The target is a head-tail joining protein from Roseobacteraceae: MTIKALRNVSKVVSRVFGEPAIRIRFDDASELPVRVIFQESFSDMDANGVAIGERQPTAWIQTSAGIDTRDLLQISGVNYRILSTEPDGYGLLRLDLGED

The starting minibinder is: SNSVRVSLRRRGGIAELRLEVRRGDRIYVRVLPLPEERVPKNLKPALREIRRDLLREMEKENQ

In silico complex, binder last:
């Protein structure tokens, strides 16, 4: 038997750490409010301050939101394409994002 | 025998939220990577709220 409490924590984590965003559905362009935990892109640097890599924007959304990889996600007025998804089995879905 | 621990560790622009649930002899752990900029400045109340919700969900499972 799985521990259900860990599967249901996604709501409180999204509330405490998340921000409002807009899901733009691919099939009819309808706009639905959602909450996301959003990490903007940043550069990794070595000890000399030289950029050694750049991280793509990432978001976490509740799996129950039903997002489709063809949808757009608008966060703080910027539209993002969903490049990939990775479920965590505990109610959150990691989205790797690209600017649209 | 039932308990919940919630903690957060910061590493290089990422915060790791660790959720630990003890039920009898078993320990269940989940680690969530979160953006560091989304971590509240007043962290203890936020972790306490998450811990409280986990305890509530465990009590529902025991019903």
């Amino acid at each position: 038997m799985t521990i259900k409490a860990l599967r249901n924590v996604s709501k409180v984590v999204s509330r405490v750490f998340g921000e409002p965003a807009i899901r733009i559905r691919f099939d009819d362009a309808s706009e639905l409010p959602v909450r996301v935990i959003f990490q903007e892109s940043f550069s990794d640097m070595d000890a000399n301050g030289v950029a050694i890599g750049e991280r793509q924007p990432t978001a976490w959304i509740q799996t129950s939101a039903g997002i489709d990889t063809r949808d757009l996600l608008q966060i703080s007025g910027v539209n993002y394409r969903i490049l990939s998804t990775e479920p965590d089995g505990y109610g959150l879905l990691r989205l790797d994002l690209g600017e649209d | 025998s039932n308990s919940v621990r919630v903690s957060l560790r910061r590493r290089g622009g990422i915060a790791e939220l660790r959720l630990e649930v003890r039920r009898g002899d078993r320990i269940y752990v989940r680690v969530l990577p979160l953006p560091e900029e989304r971590v509240p400045k007043n962290l203890k109340p936020a972790l306490r709220e998450i811990r409280r919700d986990l305890l509530r969900e465990m009590e529902k499972e025991n019903q």

The site combines a largely hydrophobic helical stretch of the target (Ala5, Leu6, Val9, Val12, Val13, Val16, Phe17) with strand residues such as Glu19, Ile37 and Trp60, and loop residues Glu40, Asp88 and Tyr90. All structures and binding outcomes here are computed, not measured. Each design is compared with the template, meaning the best binder so far.

Leu32→Thr with Glu37→Tyr makes predicted binding weaker. Leu32, on the third strand, only grazes target Val13 and Asp88, and loop residue Glu37 grazes target Gln39 and Glu40. The variant cannot be placed reliably, and such light contacts don't explain the loss.

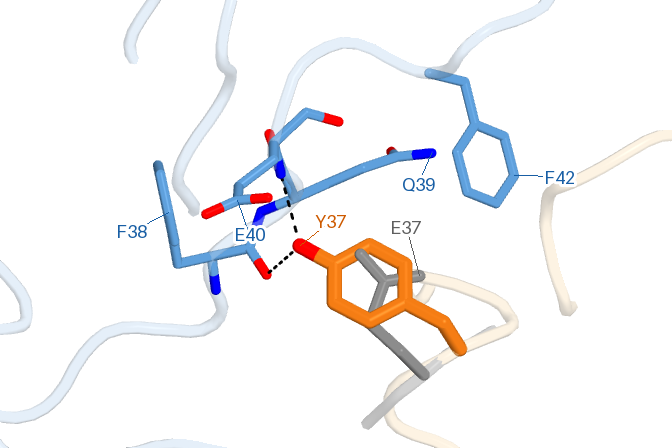
Glu37→Tyr near target Gln39 and Glu40, with the old side chain gray, the new one orange and target residues blue. The close-ups each come from a single predicted structure, whose polar contacts are dashed; some don't hold up in repeat predictions, and the text doesn't count them.

It seems from the model that the Leu19→Lys, Arg38→Phe variant binds less strongly than the template. Its position is uncertain, but the first edit puts a charge on the second strand, which meets target Leu6 and Val9, and the second removes a loop salt bridge to target Glu19. Either could hurt.

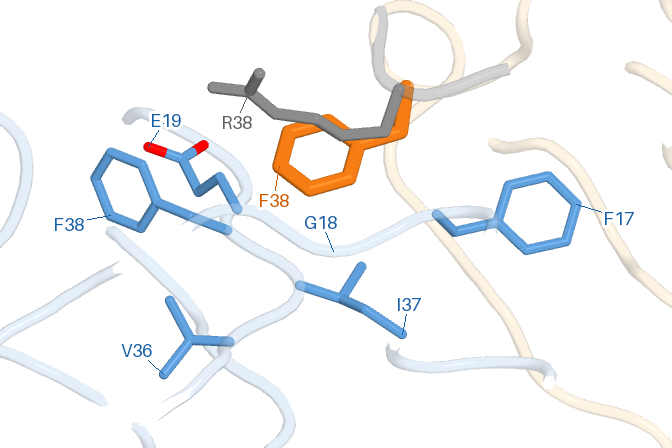
Arg38→Phe, overlaid on the template's pose, near target Phe17 and Glu19.

With Leu34→Glu and Glu61→Ala, the complex is predicted to hold less tightly and has no dependable geometry. Strand residue Leu34 lies against target Phe17, a poor neighbor for a carboxylate. Alanine also cannot make the hydrogen bonds from helix residue Glu61 to the backbone of target Lys4 and Ala5.

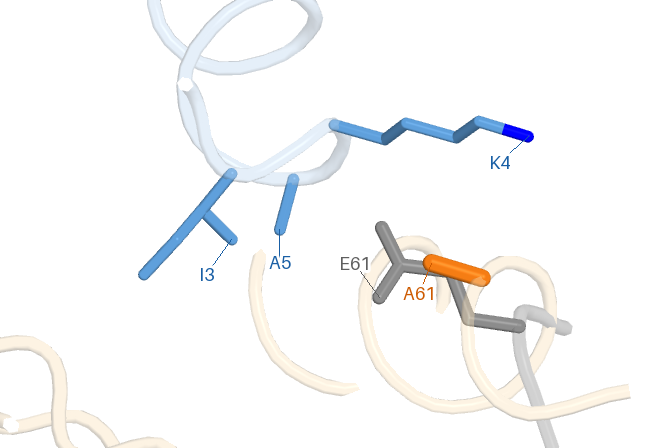
Glu61→Ala near target Ile3, Lys4 and Ala5.

Once Pro35→Ala and Ile50→Thr are made, the binder is expected to grip more loosely. Pro35, on the third strand, rests on target Ile37, Gln39 and Trp60, while Ile50, in the helix, covers target Val12 and Phe17. No clear arrangement emerges, though both replacements offer less nonpolar surface.

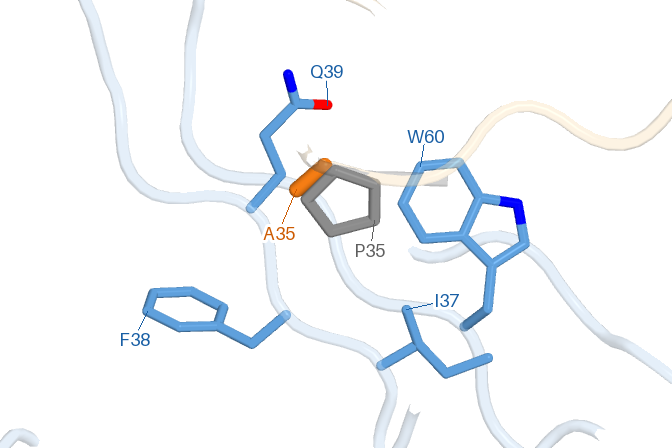
Pro35→Ala, overlaid on the template's pose, near target Ile37, Gln39 and Trp60.

Modelling places Arg38→Tyr with Glu61→Leu below the template. The salt bridge to target Glu19 and the side-chain hydrogen bonds to the target's helix backbone are no longer possible. With the docking unresolved, I can't say which matters more.

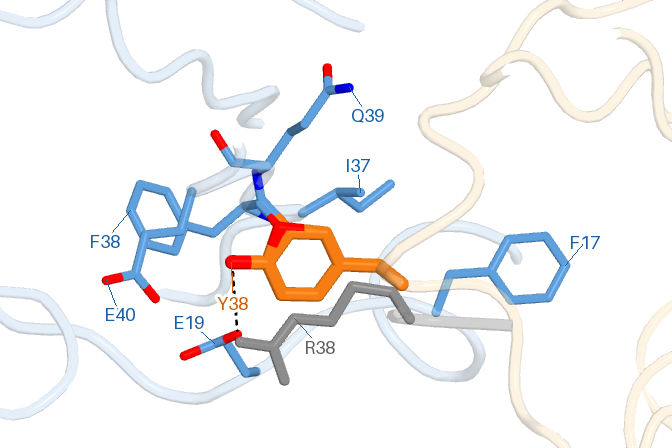
Arg38→Tyr near target Phe17, Glu19 and Phe38.

For Leu54→Arg with Glu57→Asn, the computed verdict is little change. In the template's helix, Leu54 touches target Ala5 and Val9, and Glu57 hydrogen-bonds to target Asn8. The variant's placement is unreliable, so the tie is weak evidence that these contacts are dispensable.

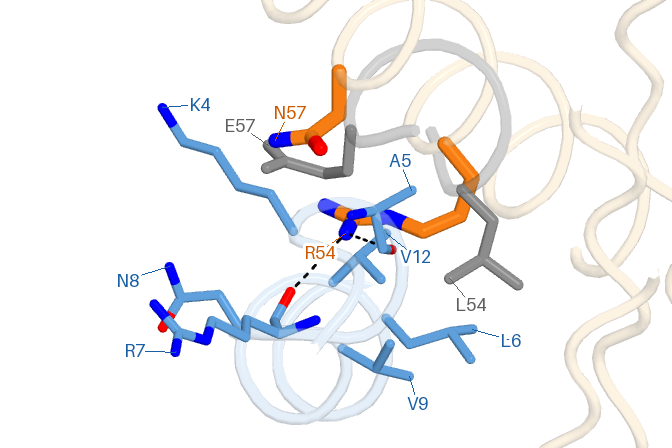
Leu54→Arg and Glu57→Asn near target Ala5, Asn8 and Val9.

Arg30→His with Leu34→Ile makes predicted binding stronger. Both sit on the third strand. His30 keeps the contacts with target Leu6 and Tyr90 and adds a hydrogen bond to target Asp88, while Ile34 stays against target Phe17. Elsewhere, binder Leu17 reaches target Val13 and binder Pro33 reaches target Trp60, although binder Asp53 loses its salt bridge to target Arg15. The new hydrogen bond may help, but neither edit is tested alone. Both enter the template.

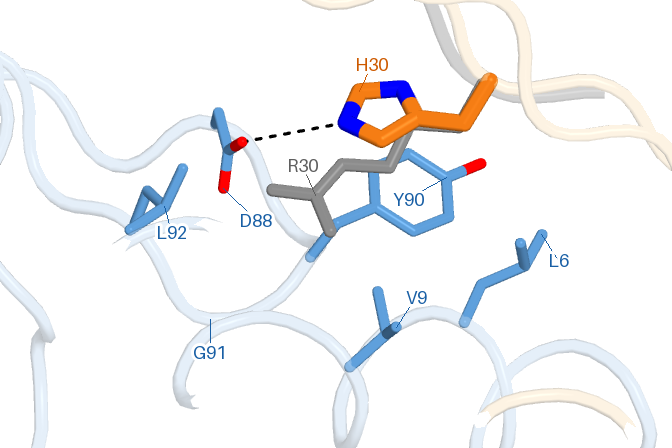
Arg30→His near target Leu6, Asp88 and Tyr90.

The Glu37→Lys variant seems, by prediction, to bind more strongly than the template. A glutamate that merely brushed target Glu40 becomes a lysine that forms a salt bridge with it. This edit stands alone, so trading like charges for opposite ones is the likely reason. Lys37 is carried forward.

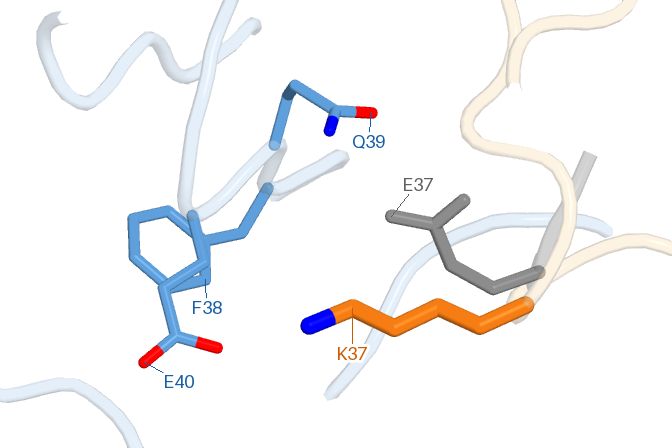
Glu37→Lys near target Phe38, Gln39 and Glu40.

The modelled complex with Arg48→Glu binds about as tightly as the template. Neither side chain at this helix position keeps contact with the target, so the charge reversal has no partner to affect.

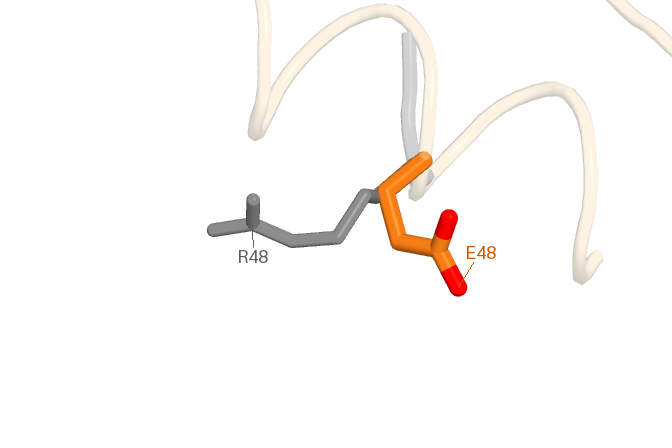
Arg48→Glu, with no target residue close enough to draw.

Once His30→Phe, Pro33→Lys and Glu49→Arg are made, the predicted grip is far looser, with no settled binding mode. Phenylalanine cannot hydrogen-bond to target Asp88, and lysine replaces the proline resting on target Trp60. In the helix, arginine takes the place of the salt-bridge partner of target Arg15, inviting repulsion. Any of these could contribute.

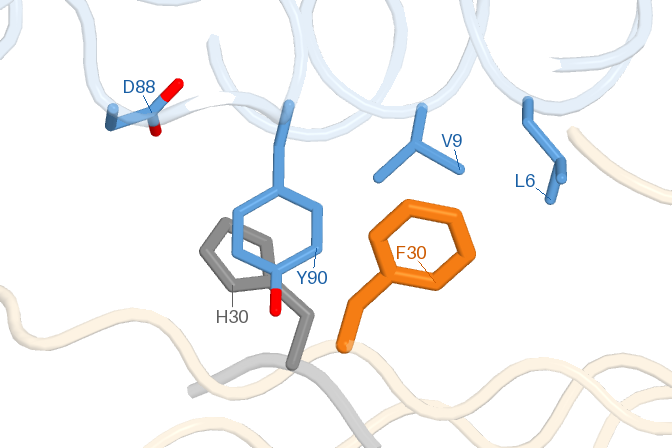
His30→Phe near target Asp88 and Tyr90.

Asp53→Glu with Glu57→Lys comes out level with the template in the prediction. Glu53 still touches target Val12, and Lys57 still lies along target Ala5 and Asn8 but loses the hydrogen bond to Asn8. That bond appears expendable, at least in this pairing.

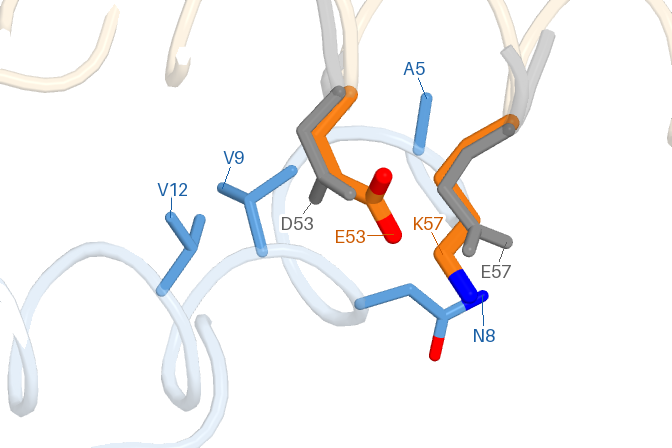
Glu57→Lys and Asp53→Glu near target Ala5, Asn8 and Val12.

For Val4→Ala, Val21→Ala and Ala46→Gly, the computed verdict is beneficial. Position 4, on the first strand, has no lasting target contact, position 21, on the second, gives up target Leu6, and helix position 46 still just skims target Val16. The gains are elsewhere: binder Leu43, Ile50 and Asp53 pick up target Phe17, Val13 and Val9, respectively. Smaller side chains may let the helix settle closer. All three edits join the template.

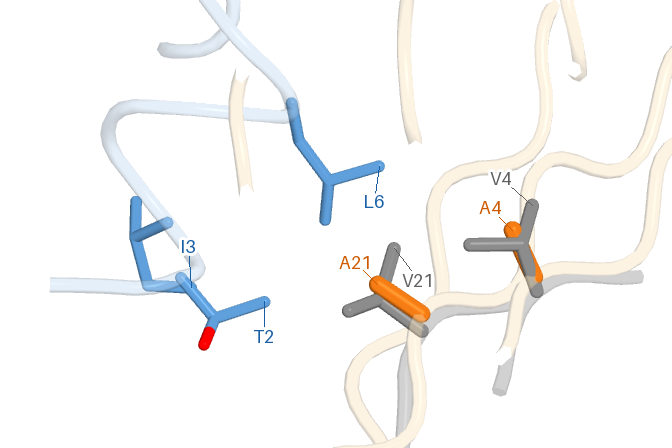
Val21→Ala and Val4→Ala, with target Thr2, Ile3 and Leu6.

Ile50→Leu with Glu61→Ile makes predicted binding much weaker. Ile50 spans target Val12, Val13, Val16 and Phe17, whereas leucine, branched differently, misses the last two. Ile61 touches target Met1, Lys4 and Ala5 but drops the hydrogen bond to the Ala5 backbone. Both poorer fit and that lost bond are plausible causes.

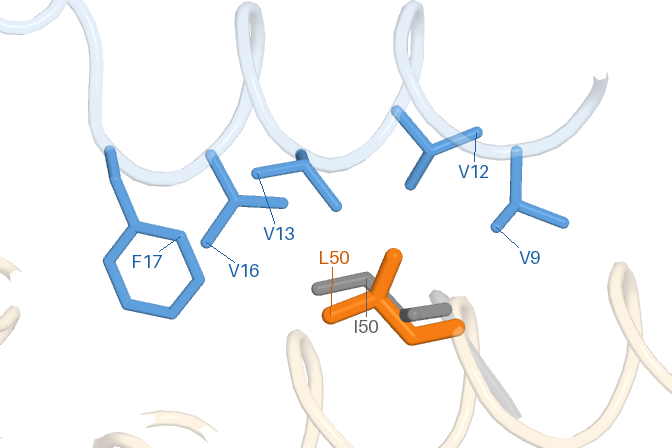
Ile50→Leu near target Val12, Val13, Val16 and Phe17.

It seems the Arg38→Met, Ile50→Val, Asp53→Ser variant binds about as strongly as the template in the model. Met38 trades hydrogen bonds to the backbone of target Phe17 and Gly18 for packing that extends to target Ile37, and removes a positive charge near target Arg35. Val50 loses target Phe17 and Ser53 loses target Val9, while binder Lys37 gains a salt bridge to target Glu19. Gains and losses may cancel.

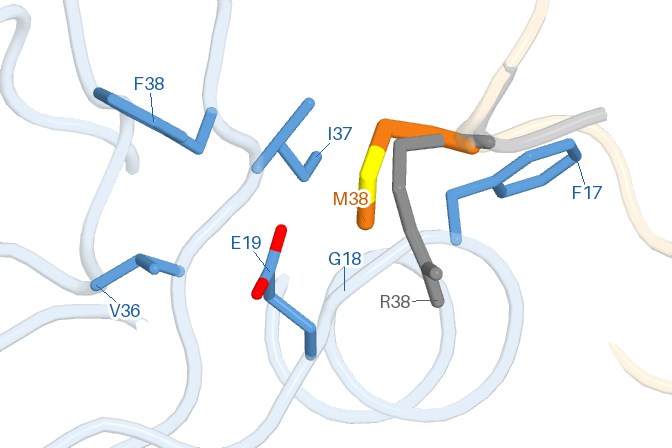
Arg38→Met near target Phe17, Glu19 and Ile37.

With Arg38→Gln and Glu49→Asn, the predicted complex is about as tight as the template's. Gln38 hydrogen-bonds to the backbone of target Phe17, Val36 and Phe38, perhaps offsetting the salt bridge to target Arg15 that Asn49 cannot make.

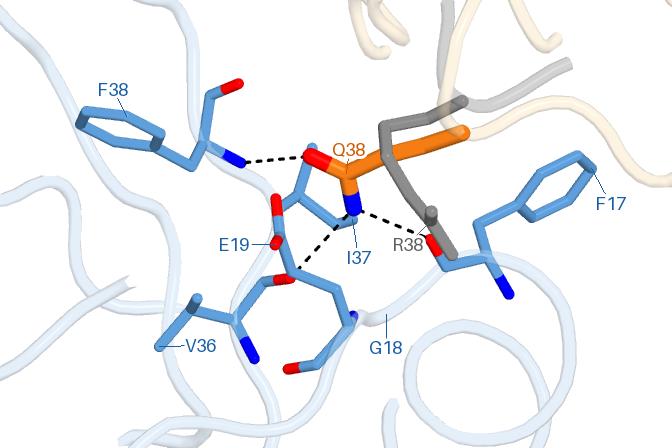
Arg38→Gln near target Phe17, Val36 and Phe38.

Once Lys37→Leu and Leu54→Arg are made, the binder is expected to grip far more loosely, and its placement becomes uncertain. The salt bridge to target Glu40 goes, and a charge replaces the leucine against target Ala5, Leu6 and Val9. Arg54 earlier appeared in a doubtful tie, so it can't simply take the blame.

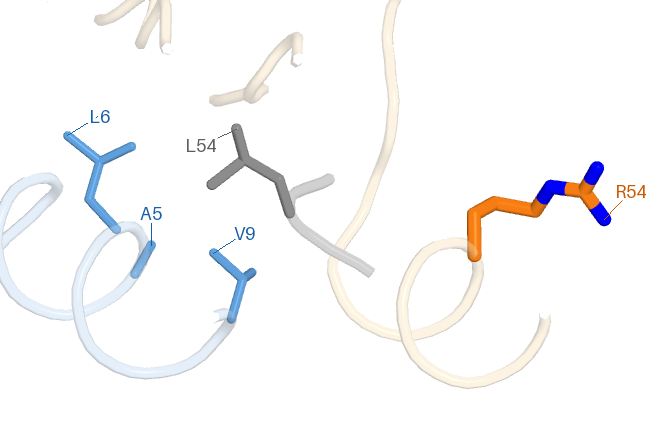
Leu54→Arg, overlaid on the template's pose, near target Ala5, Leu6 and Val9.

Modelling puts Ile34→Trp far below the template. Ile34 fits against target Phe17 and Ile37. The variant finds no convincing fit, and the likely reason is that an indole ring is too bulky for that space.

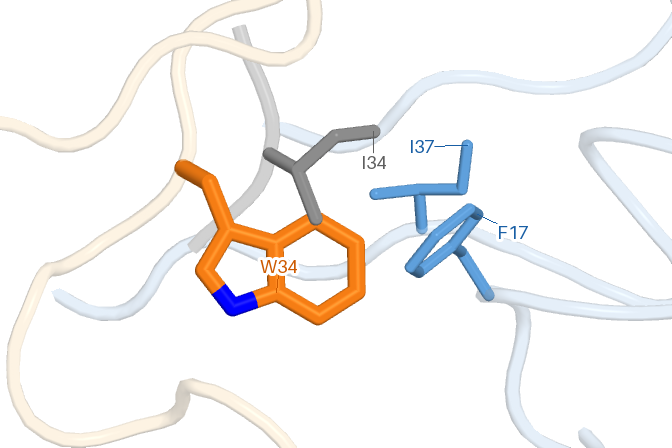
Ile34→Trp near target Phe17 and Ile37.

For Arg38→Leu, Leu47→Phe and Glu61→Asp, the computed verdict is strongly detrimental. Leu38 touches target Glu19 and Ile37 but loses the backbone hydrogen bonds, and binder Leu19 leaves target Leu6. Phe47, in the helix, only brushes target Phe17, as leucine did, and Asp61 keeps the bond to the target's Ala5 backbone. Met38 lost the same bonds in a design that tied, so the contacts don't fully explain this drop.

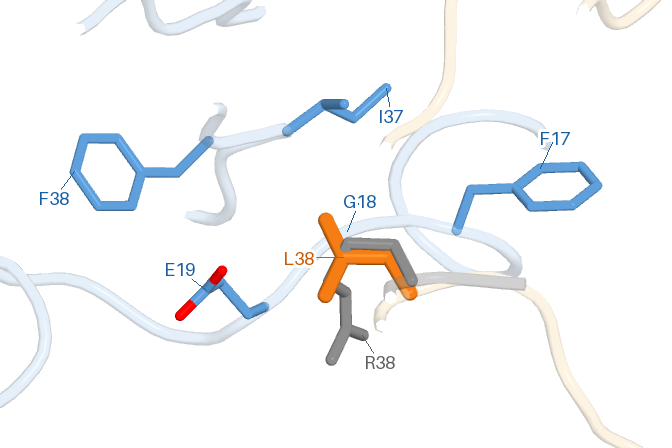
Arg38→Leu near target Phe17, Glu19 and Ile37.

Arg38→Asn with Asp53→His makes predicted binding stronger. Asn38 keeps a hydrogen bond to the backbone of target Phe17, adds one to target Glu19, and removes the positive charge near target Arg35. His53 touches target Val9 and Val12, as aspartate did. Binder Lys37 switches its salt bridge from target Glu40 to Glu19 and bonds to the backbone of target Phe38. This reorganized loop may explain the gain, though the edits aren't separated. Both are kept.

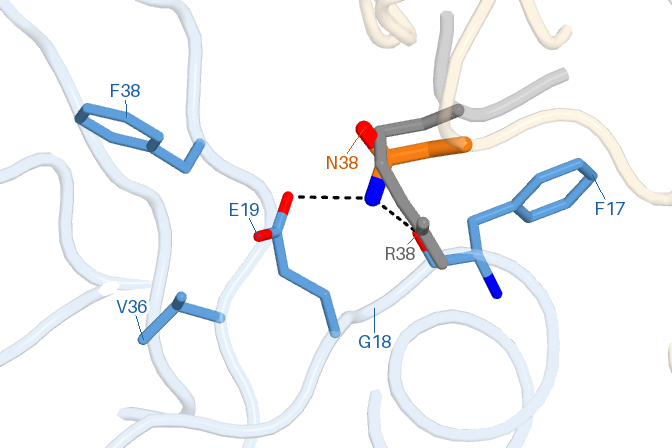
Arg38→Asn near target Phe17, Glu19 and Phe38.

That design is the best overall, predicted to bind far better than the start and with a confidently modelled interface: SNSARVSLRRRGGIAELRLEARRGDRIYVHVLPIPEKNVPKNLKPGLREIRRHLLREMEKENQ

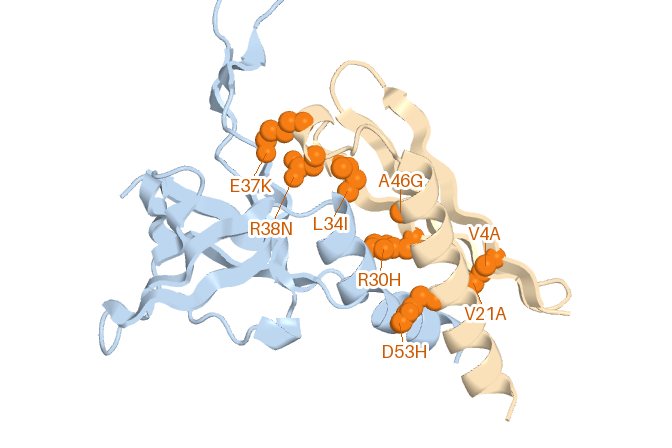
The final complex, with the target pale blue, the binder pale orange and side chains that differ from the start as orange spheres.

For this target, the predictions favor medium-sized nonpolar side chains over its hydrophobic helix: binder Ile50 across target Val12, Val13, Val16 and Phe17, with Leu54, Leu17, Leu19 and Ile34 covering the rest. Binder Pro33 and Pro35 extend the packing to target Trp60 and Ile37, and the best design has small residues at 4, 21 and 46.

Around that core they favor matched polar groups: binder His30 for target Asp88, Lys37 for target Glu19 or Glu40, a small neutral amide at 38, Glu49 for target Arg15, and Glu61 for the backbone at the target's N-terminus. Binder position 48 tolerates a charge reversal, and 53 appears to accept several side chains.

The clearest things to avoid are tryptophan at 34 and glutamate at 37. Charges at 19 or 34, leucine or threonine at 50, aromatics at 38 and loss of hydrogen bonding at 61 also accompany weaker predicted binding, though only in combination with other edits.